# A nanobody against an SMI1/KNR4 family protein

The starting design was a nanobody (VHH) that sat on an SMI1/KNR4 family protein from Hymenobacteraceae, gripping it mainly through CDR2 with support from the other two loops. Binding was never measured, and every structure and outcome here came from computational prediction.

Target sequence: MEILERLKNLSQPVPNPPPLPTAMDVKNAEEKLVVKFPPSYVKYQLDYSNLFFGTFEPYQLFEDGSYADLINSVKEARESGLPNHLLPFLEDNGDYFCFDLTSTPPEYEIKFWSHNGTSNEKWVNFLEWVEKCWIDEHV

Starting nanobody: QVQLQESGGGLVQAGGSLRLSCAASGNVVFIKNTGWYRQAPGKEREFVAGIGFRSTNYADSVKGRFTISRDNAKNTVYLQMNSLKPEDTAVYYCAARLLGEAPAYWGQGTQVTVSS

Here is the predicted structure of the unmutated complex.
């Protein structure tokens, strides 16, 4: 059983769920950001990014008036001081969970970055972060 | 939808302390973050402190003096305000942002007055 299927089984309905992105939306975002997304994150985006569980709301790949999108959110994060080697995929109250682009592709390590500099937490890849941080800590 | 009720405001001398509470009811399981804002007469509302799942953040003007915390069993967020200054005088509001909703929900506010 995949970790993303576990997330799906735990998810809660919301009134206006976002649509899923297309493969073209993924390609467009990669081109704009000059990055190759981790395969597990692409899978999440294509098939699971309309799911809600706990308190986390990862960025959407396209603009949707109700939800934060990745492209504009990266720009805002850079303006707030997030280093260029960290690619954020989720905001937690003005701090960020990020792919560490200096780590080993294609999956990259996950880092939590705080304006306060108080955390050195990391996860070995996106799926571990989904399991350990998103799922297990929201019980 | 959620309802937010602030409490704990009052009159205090400079250098003193107050603890504000923001009790949430309603669809509280959907709250992704809660924050404190303040508005002094004739000024715009400004961010004071916020708390998310793992994050706490503070305005520069209150860092080291104010502490935000949460008691999940009571669905209540607190603002501990120490070393208060007359410049901290304002109406303090709590606000919560919910999953899948753009507008924040606001409480009605509680007055904090710091005398010299």

Numbering runs sequentially along each chain, not by an antibody scheme. The binder's CDR2 lay along target D92, N93 and D95, with binder F53 against target F56, E137 and H138, and binder R54 reaching target E121 and E137. Next door, target E57 formed a salt bridge with binder K32 in CDR1 and a hydrogen bond with the backbone of binder G100 in CDR3.

## CDR3 and the neighboring loops

Step 1 made L99W+E101N in the binder, as with every change below. L99 had rested on target F52, T55 and E57, while E101 had no lasting contact. The pair was predicted to boost binding and was carried forward. W99 lay against target V14, F52 and F53 and hydrogen-bonded to the backbone of target G54. N101 settled against target S66 and Y67, making hydrogen bonds along the backbone from G65 to Y67. A broad ring plausibly suited the hydrophobic patch, and a neutral amide the exposed backbone, though their shares could not be separated.

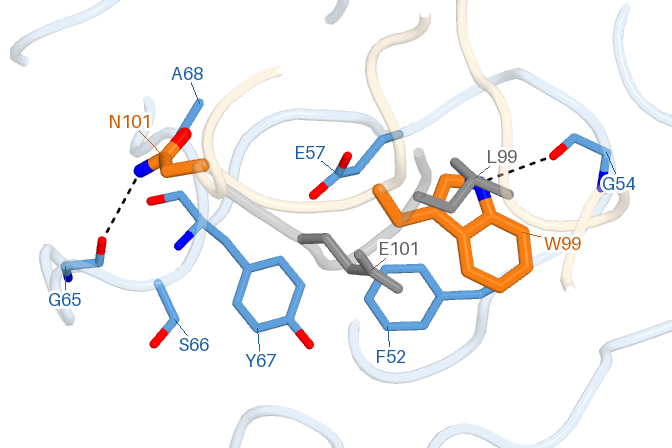
L99W+E101N near target F52, G54 and G65 to Y67, with old side chains in gray, new ones in orange and target residues in blue. Only one of the repeated predictions is pictured each time, with dashes for its possible hydrogen bonds; a bond that most other predictions lack is treated as absent in the text.

Step 2 tried I31F+N57T. Binder I31 had only grazed target T55, and binder N57 had hydrogen-bonded to the backbone of target N93. The variant ranked worse and was dropped. T57 kept that bond and added bonds to target N93 and H115, while F31 stayed marginal. Binder F30 came to rest on target G54 and T55, but binder N33 left target N93, and binder W99 and N101 lost their bonds to target G54 and Y67. Local gains may have been paid for by a shift in how the loops sat.

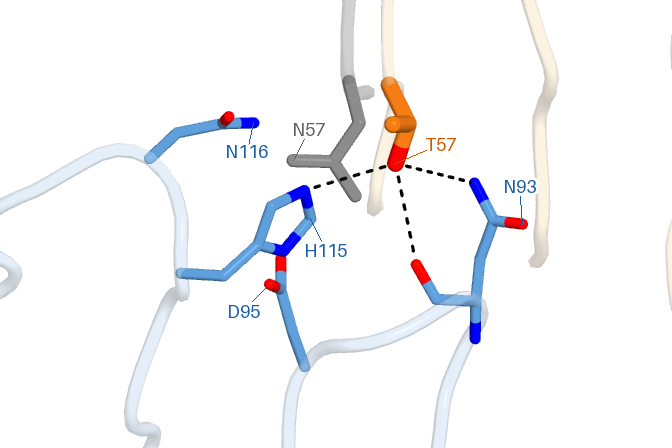
N57T beside target N93, D95, H115 and N116.

Step 3 combined F30W+G52T+W99V. Binder F30 had brushed target P13, binder G52 had brushed target D92 and N93, and W99 had covered the patch around target F52. Predicted binding was far weaker, and the changes were discarded. No reliable pose emerged, so blame could not be assigned. Losing the large ring at 99 or crowding CDR2 at 52 were both plausible causes.

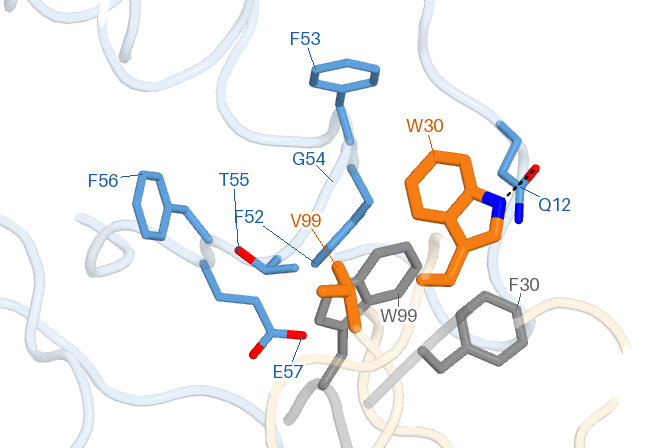
W99V and F30W near target Q12, F52, F53 and G54.

## CDR2 and the acidic surface around target D92

Step 4 was R54K alone. The arginine had lain on target F97 and F112, formed salt bridges with target E121 and E137, and bonded through its backbone to target D92. The change was computed to be favorable and joined the best design so far. K54 retained all of this and also packed against target E121 and W123, while binder S55 gained a hydrogen bond to target N93. The slimmer lysine probably fitted better among the aromatic rings while still delivering a positive charge to the glutamates.

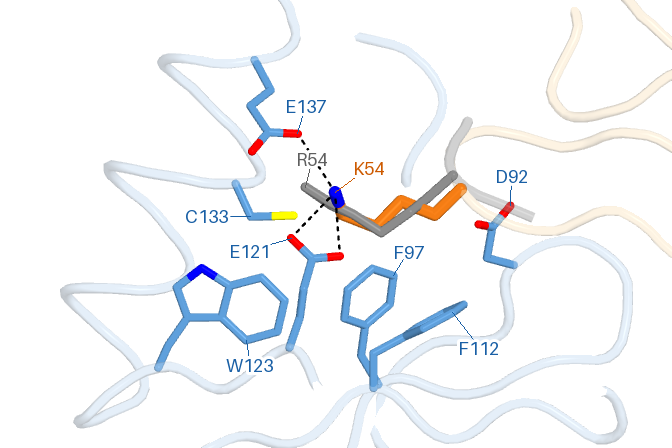
R54K among target F97, F112, E121, W123 and E137.

Step 5 introduced S55K+N57K. Binder S55 had been the hub of a hydrogen-bond network with target D92, N93 and D95, and binder N57 had bonded to target N93 and N116. This variant ranked far worse and was set aside. The binder could not be placed with confidence. Despite the nearby acidic groups, long lysines probably could not replace short polar side chains working at close range.

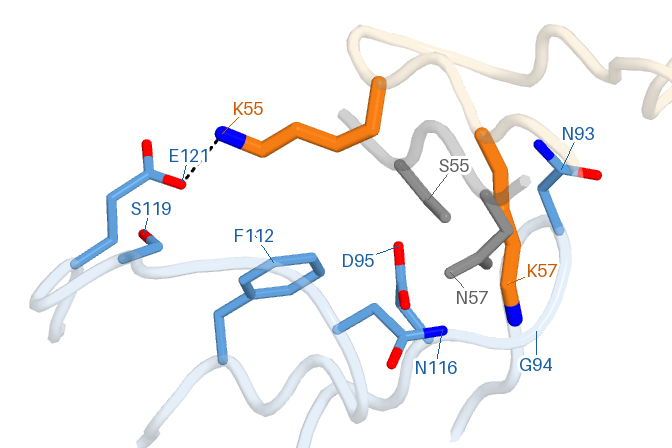
S55K+N57K near target N93, D95, N116 and E121.

## Around target E57

In step 6, G100M put a side chain on the binder glycine whose backbone bonded to target E57. It was predicted to diminish binding sharply, so glycine stayed. There was no dependable pose to inspect, but the loop may have needed glycine's small size or its freedom of backbone angles.

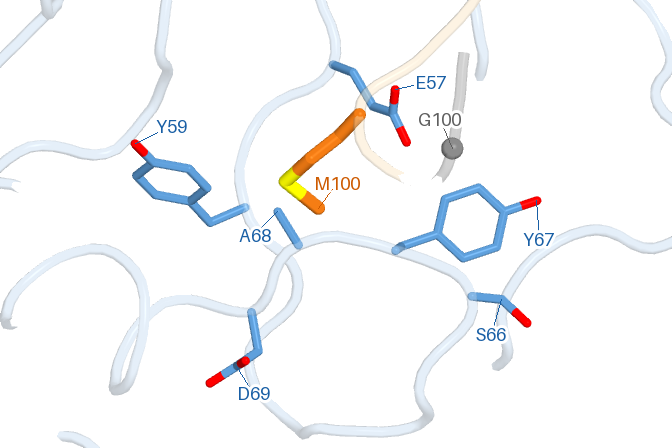
G100M, superimposed on the earlier design's pose, near target E57 and S66 to A68.

Step 7 changed both binder partners of target E57 with K32Y+G100N. K32 had supplied packing and the salt bridge, and G100 the backbone bond. The variant was predicted to bind far more weakly and was not kept. Its placement was uncertain too. Tyrosine could not offer a positive charge and asparagine added bulk, and either might have unsettled the site.

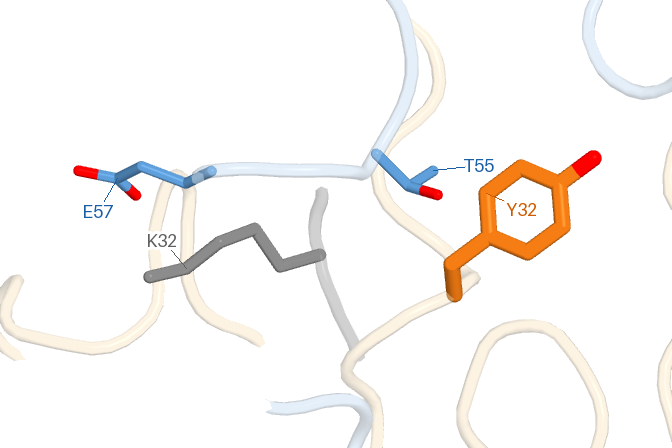
K32Y, superimposed on the earlier design's pose, beside target T55 and E57.

## The CDR2 tip, CDR3 and the CDR1 rim

Step 8 made V29L+F53H. Binder V29 had just reached target Q12 and G54. Binder F53 had packed against target F56, E137 and H138, with a backbone bond to target D92. Predicted binding was stronger, and both changes were adopted. H53 preserved those contacts and added hydrogen bonds to target E137 and H138, binder K54 picked up target C133, and L29 remained peripheral. Histidine was the likelier contributor, since a flat ring with polar nitrogens suits a partly aromatic, partly charged site, but it was not tested alone.

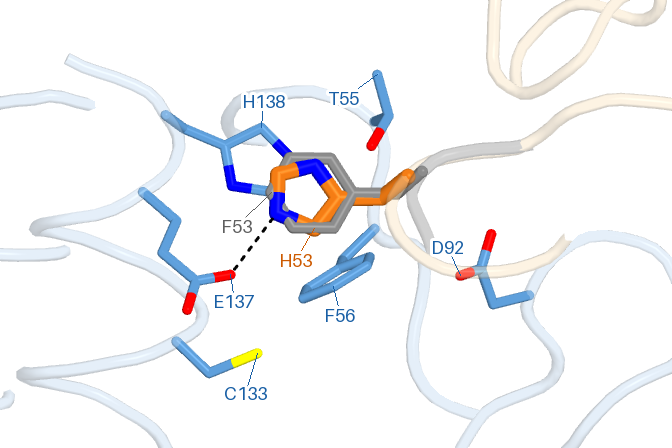
F53H against target F56, D92, E137 and H138.

Step 9 applied G100M to this updated design, where the glycine backbone still bonded to target E57. The change was computed to be strongly unfavorable and was rejected. This time a pose was available, and the backbone bond survived in it. However, binder K32 no longer packed on target E57, binder N101 lost its bond to target G65, and binder K54 left target C133. The methionine seemed to disturb other contacts while adding none of its own.

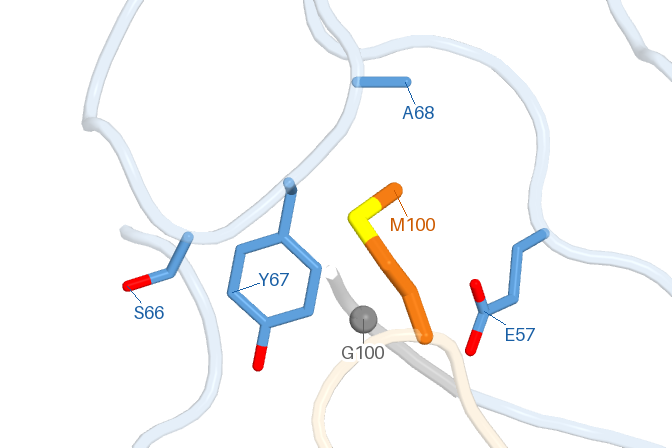
G100M beside target E57, S66, Y67 and A68.

Step 10 tested F30V, at a binder residue that only skimmed target P13. It ranked worse, and the phenylalanine remained. V30 made no consistent contact with the target, and so small a loss did not clearly explain the result.

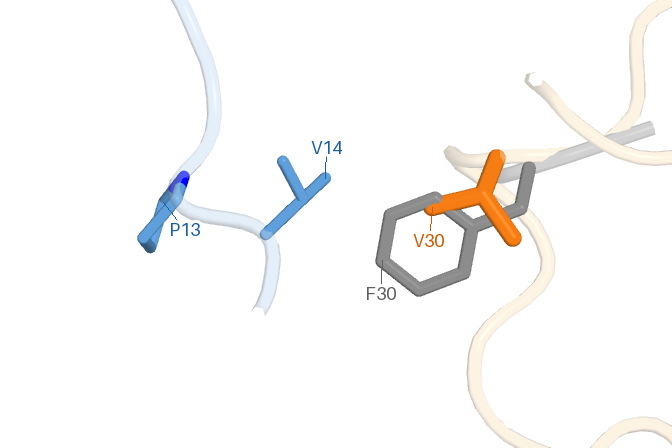
F30V near target P13 and V14.

Step 11 brought L29Y+F30S+I51Q. All three old residues had been marginal: L29 near target Q12 and G54, F30 near target P13, and I51 near target N93. The variant was predicted to bind more tightly and became the best design so far. Y29 packed on target Q12, S30 had no persistent contact, and Q51 remained at the fringe of target N93. The tyrosine's longer reach may have helped, although no change was isolated. Evidently the design could do without a ring at 30 in this combination.

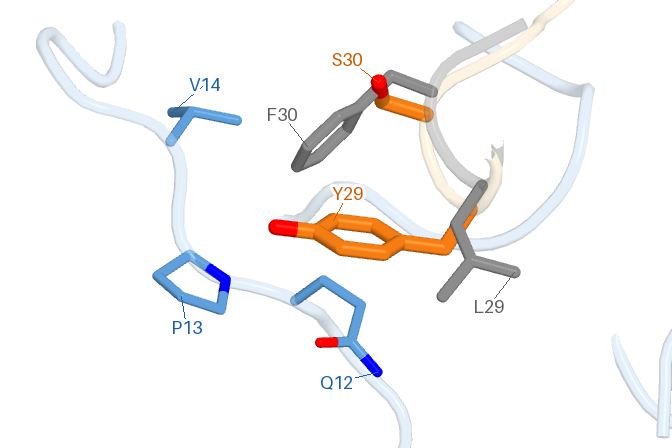
L29Y and F30S near target Q12, P13 and V14.

## Contacts with target E57 and N93

Step 12 was K32R+G50L+N57S. Binder K32 had paired with target E57, the backbone of binder G50 had bonded to target N93, and binder N57 had bonded to target N93 and N116. Predicted binding fell steeply, and the set was abandoned. R32 kept the salt bridge, but L50 traded the hydrogen bond for packing and S57 hardly reached target N93. Binder S55 gained a backbone bond to that residue, while binder N33 lost touch with it and binder K54 stopped packing on target E121 and W123. The pattern suggested that CDR2 had been displaced.

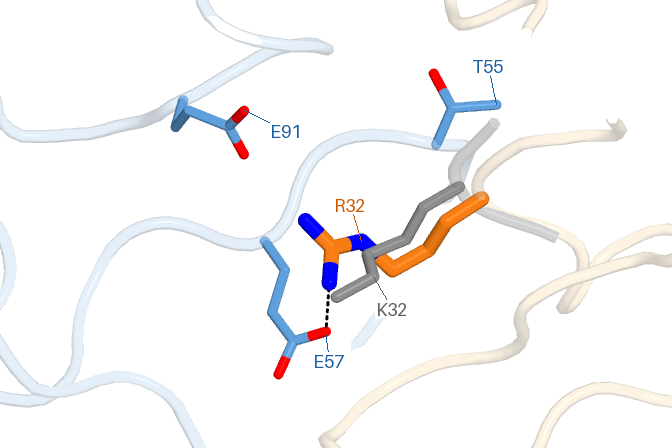
K32R near target T55, E57 and E91.

Step 13 took G100N on its own, again replacing the glycine bonded to target E57. It ranked far worse and was not retained. N100 kept the bond and even packed on the glutamate, but binder K32 lost its packing there, binder N33 left target N93, and binder S55 lost a hydrogen bond to it. With polar and hydrophobic replacements both costly, the likely problem was having a side chain at all.

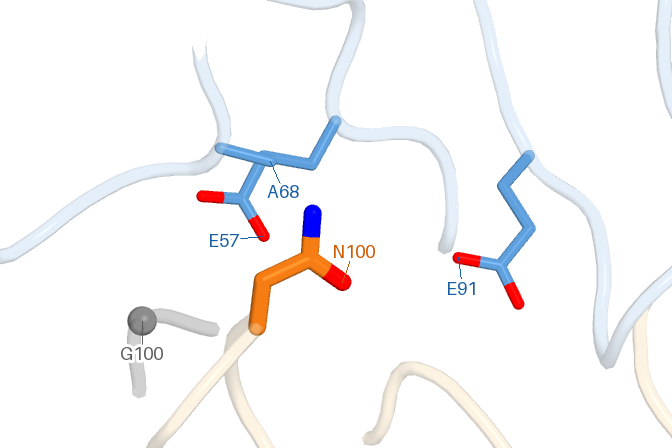
G100N near target E57, A68 and E91, with the old binder superimposed on the new pose.

Step 14 paired Q51G+G52D. Both binder residues had lightly touched target N93, and G52 also target D92. The pair was predicted to diminish binding greatly and was dropped. No trustworthy pose resulted. An aspartate so near target D92 could have been repelled or crowded, and glycine at 51 could have loosened the loop.

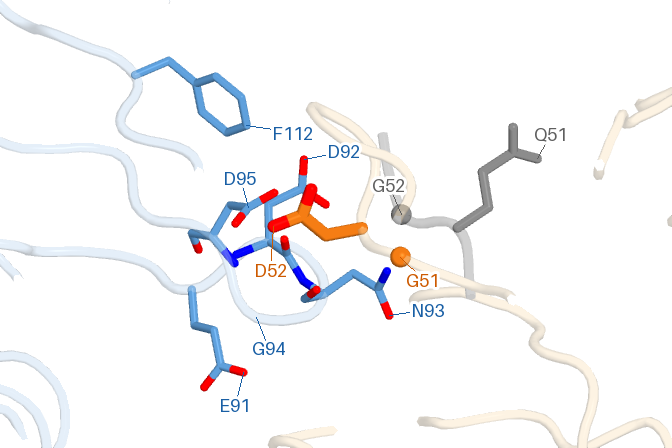
G52D+Q51G, superimposed on the earlier design's pose, near target E91, D92, N93 and D95.

Step 15 made Y29F+S55N. Binder Y29 had rested on target Q12, and binder S55 had nestled among target D92, N93 and D95. The variant was computed to be very unfavorable and was not adopted. F29 still packed on Q12. N55 retained several hydrogen bonds but lost its own backbone bond to D92 and its packing on D92 and D95. Binder N33, K54 and T56 also lost contacts with target N93, E121 and N116, respectively. That pointed to asparagine being too large, although the missing tyrosine hydroxyl could not be excluded.

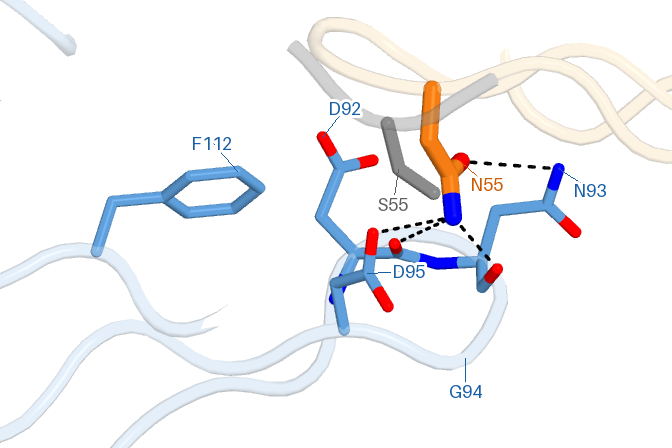
S55N against target D92, N93, D95 and F112.

## The whole interface

The best design overall came from step 11 and differed from the start by V29Y+F30S+I51Q+F53H+R54K+L99W+E101N. It ranked far better than the starting nanobody, and its predicted interface was confident.

Final nanobody: QVQLQESGGGLVQAGGSLRLSCAASGNVYSIKNTGWYRQAPGKEREFVAGQGHKSTNYADSVKGRFTISRDNAKNTVYLQMNSLKPEDTAVYYCAARLWGNAPAYWGQGTQVTVSS

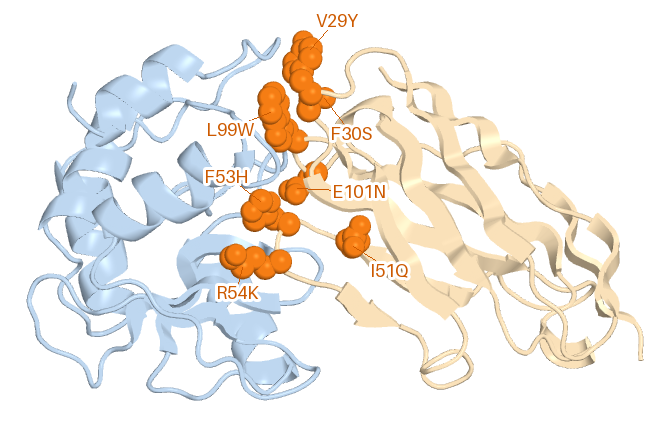
The final complex, with the target in pale blue, the binder in pale orange and side chains that differ from the start as orange spheres.

The predictions favored a CDR2 fitted closely to target D92, N93 and D95, with glycines at binder 50 and 52, serine at 55 and asparagine at 57. Every variant that altered these fared worse, though each carried more than one change. At binder 54, lysine was preferred to arginine for lying among the target's aromatic rings and reaching target E121 and E137. A polar ring at binder 53 appeared to suit target E137 and H138.

Elsewhere, the favored designs met target E57 with lysine at binder 32 and glycine at 100. They covered target V14, F52 and F53 with a large aromatic at binder 99, and engaged the backbone of target G65 to Y67 with a neutral amide at 101. The rim looked more permissive, accepting tyrosine at binder 29 against target Q12. Above all, the predictions argued against a side chain at binder 100 and against added bulk or charge at 50, 52, 55 and 57, even where a new contact seemed within reach.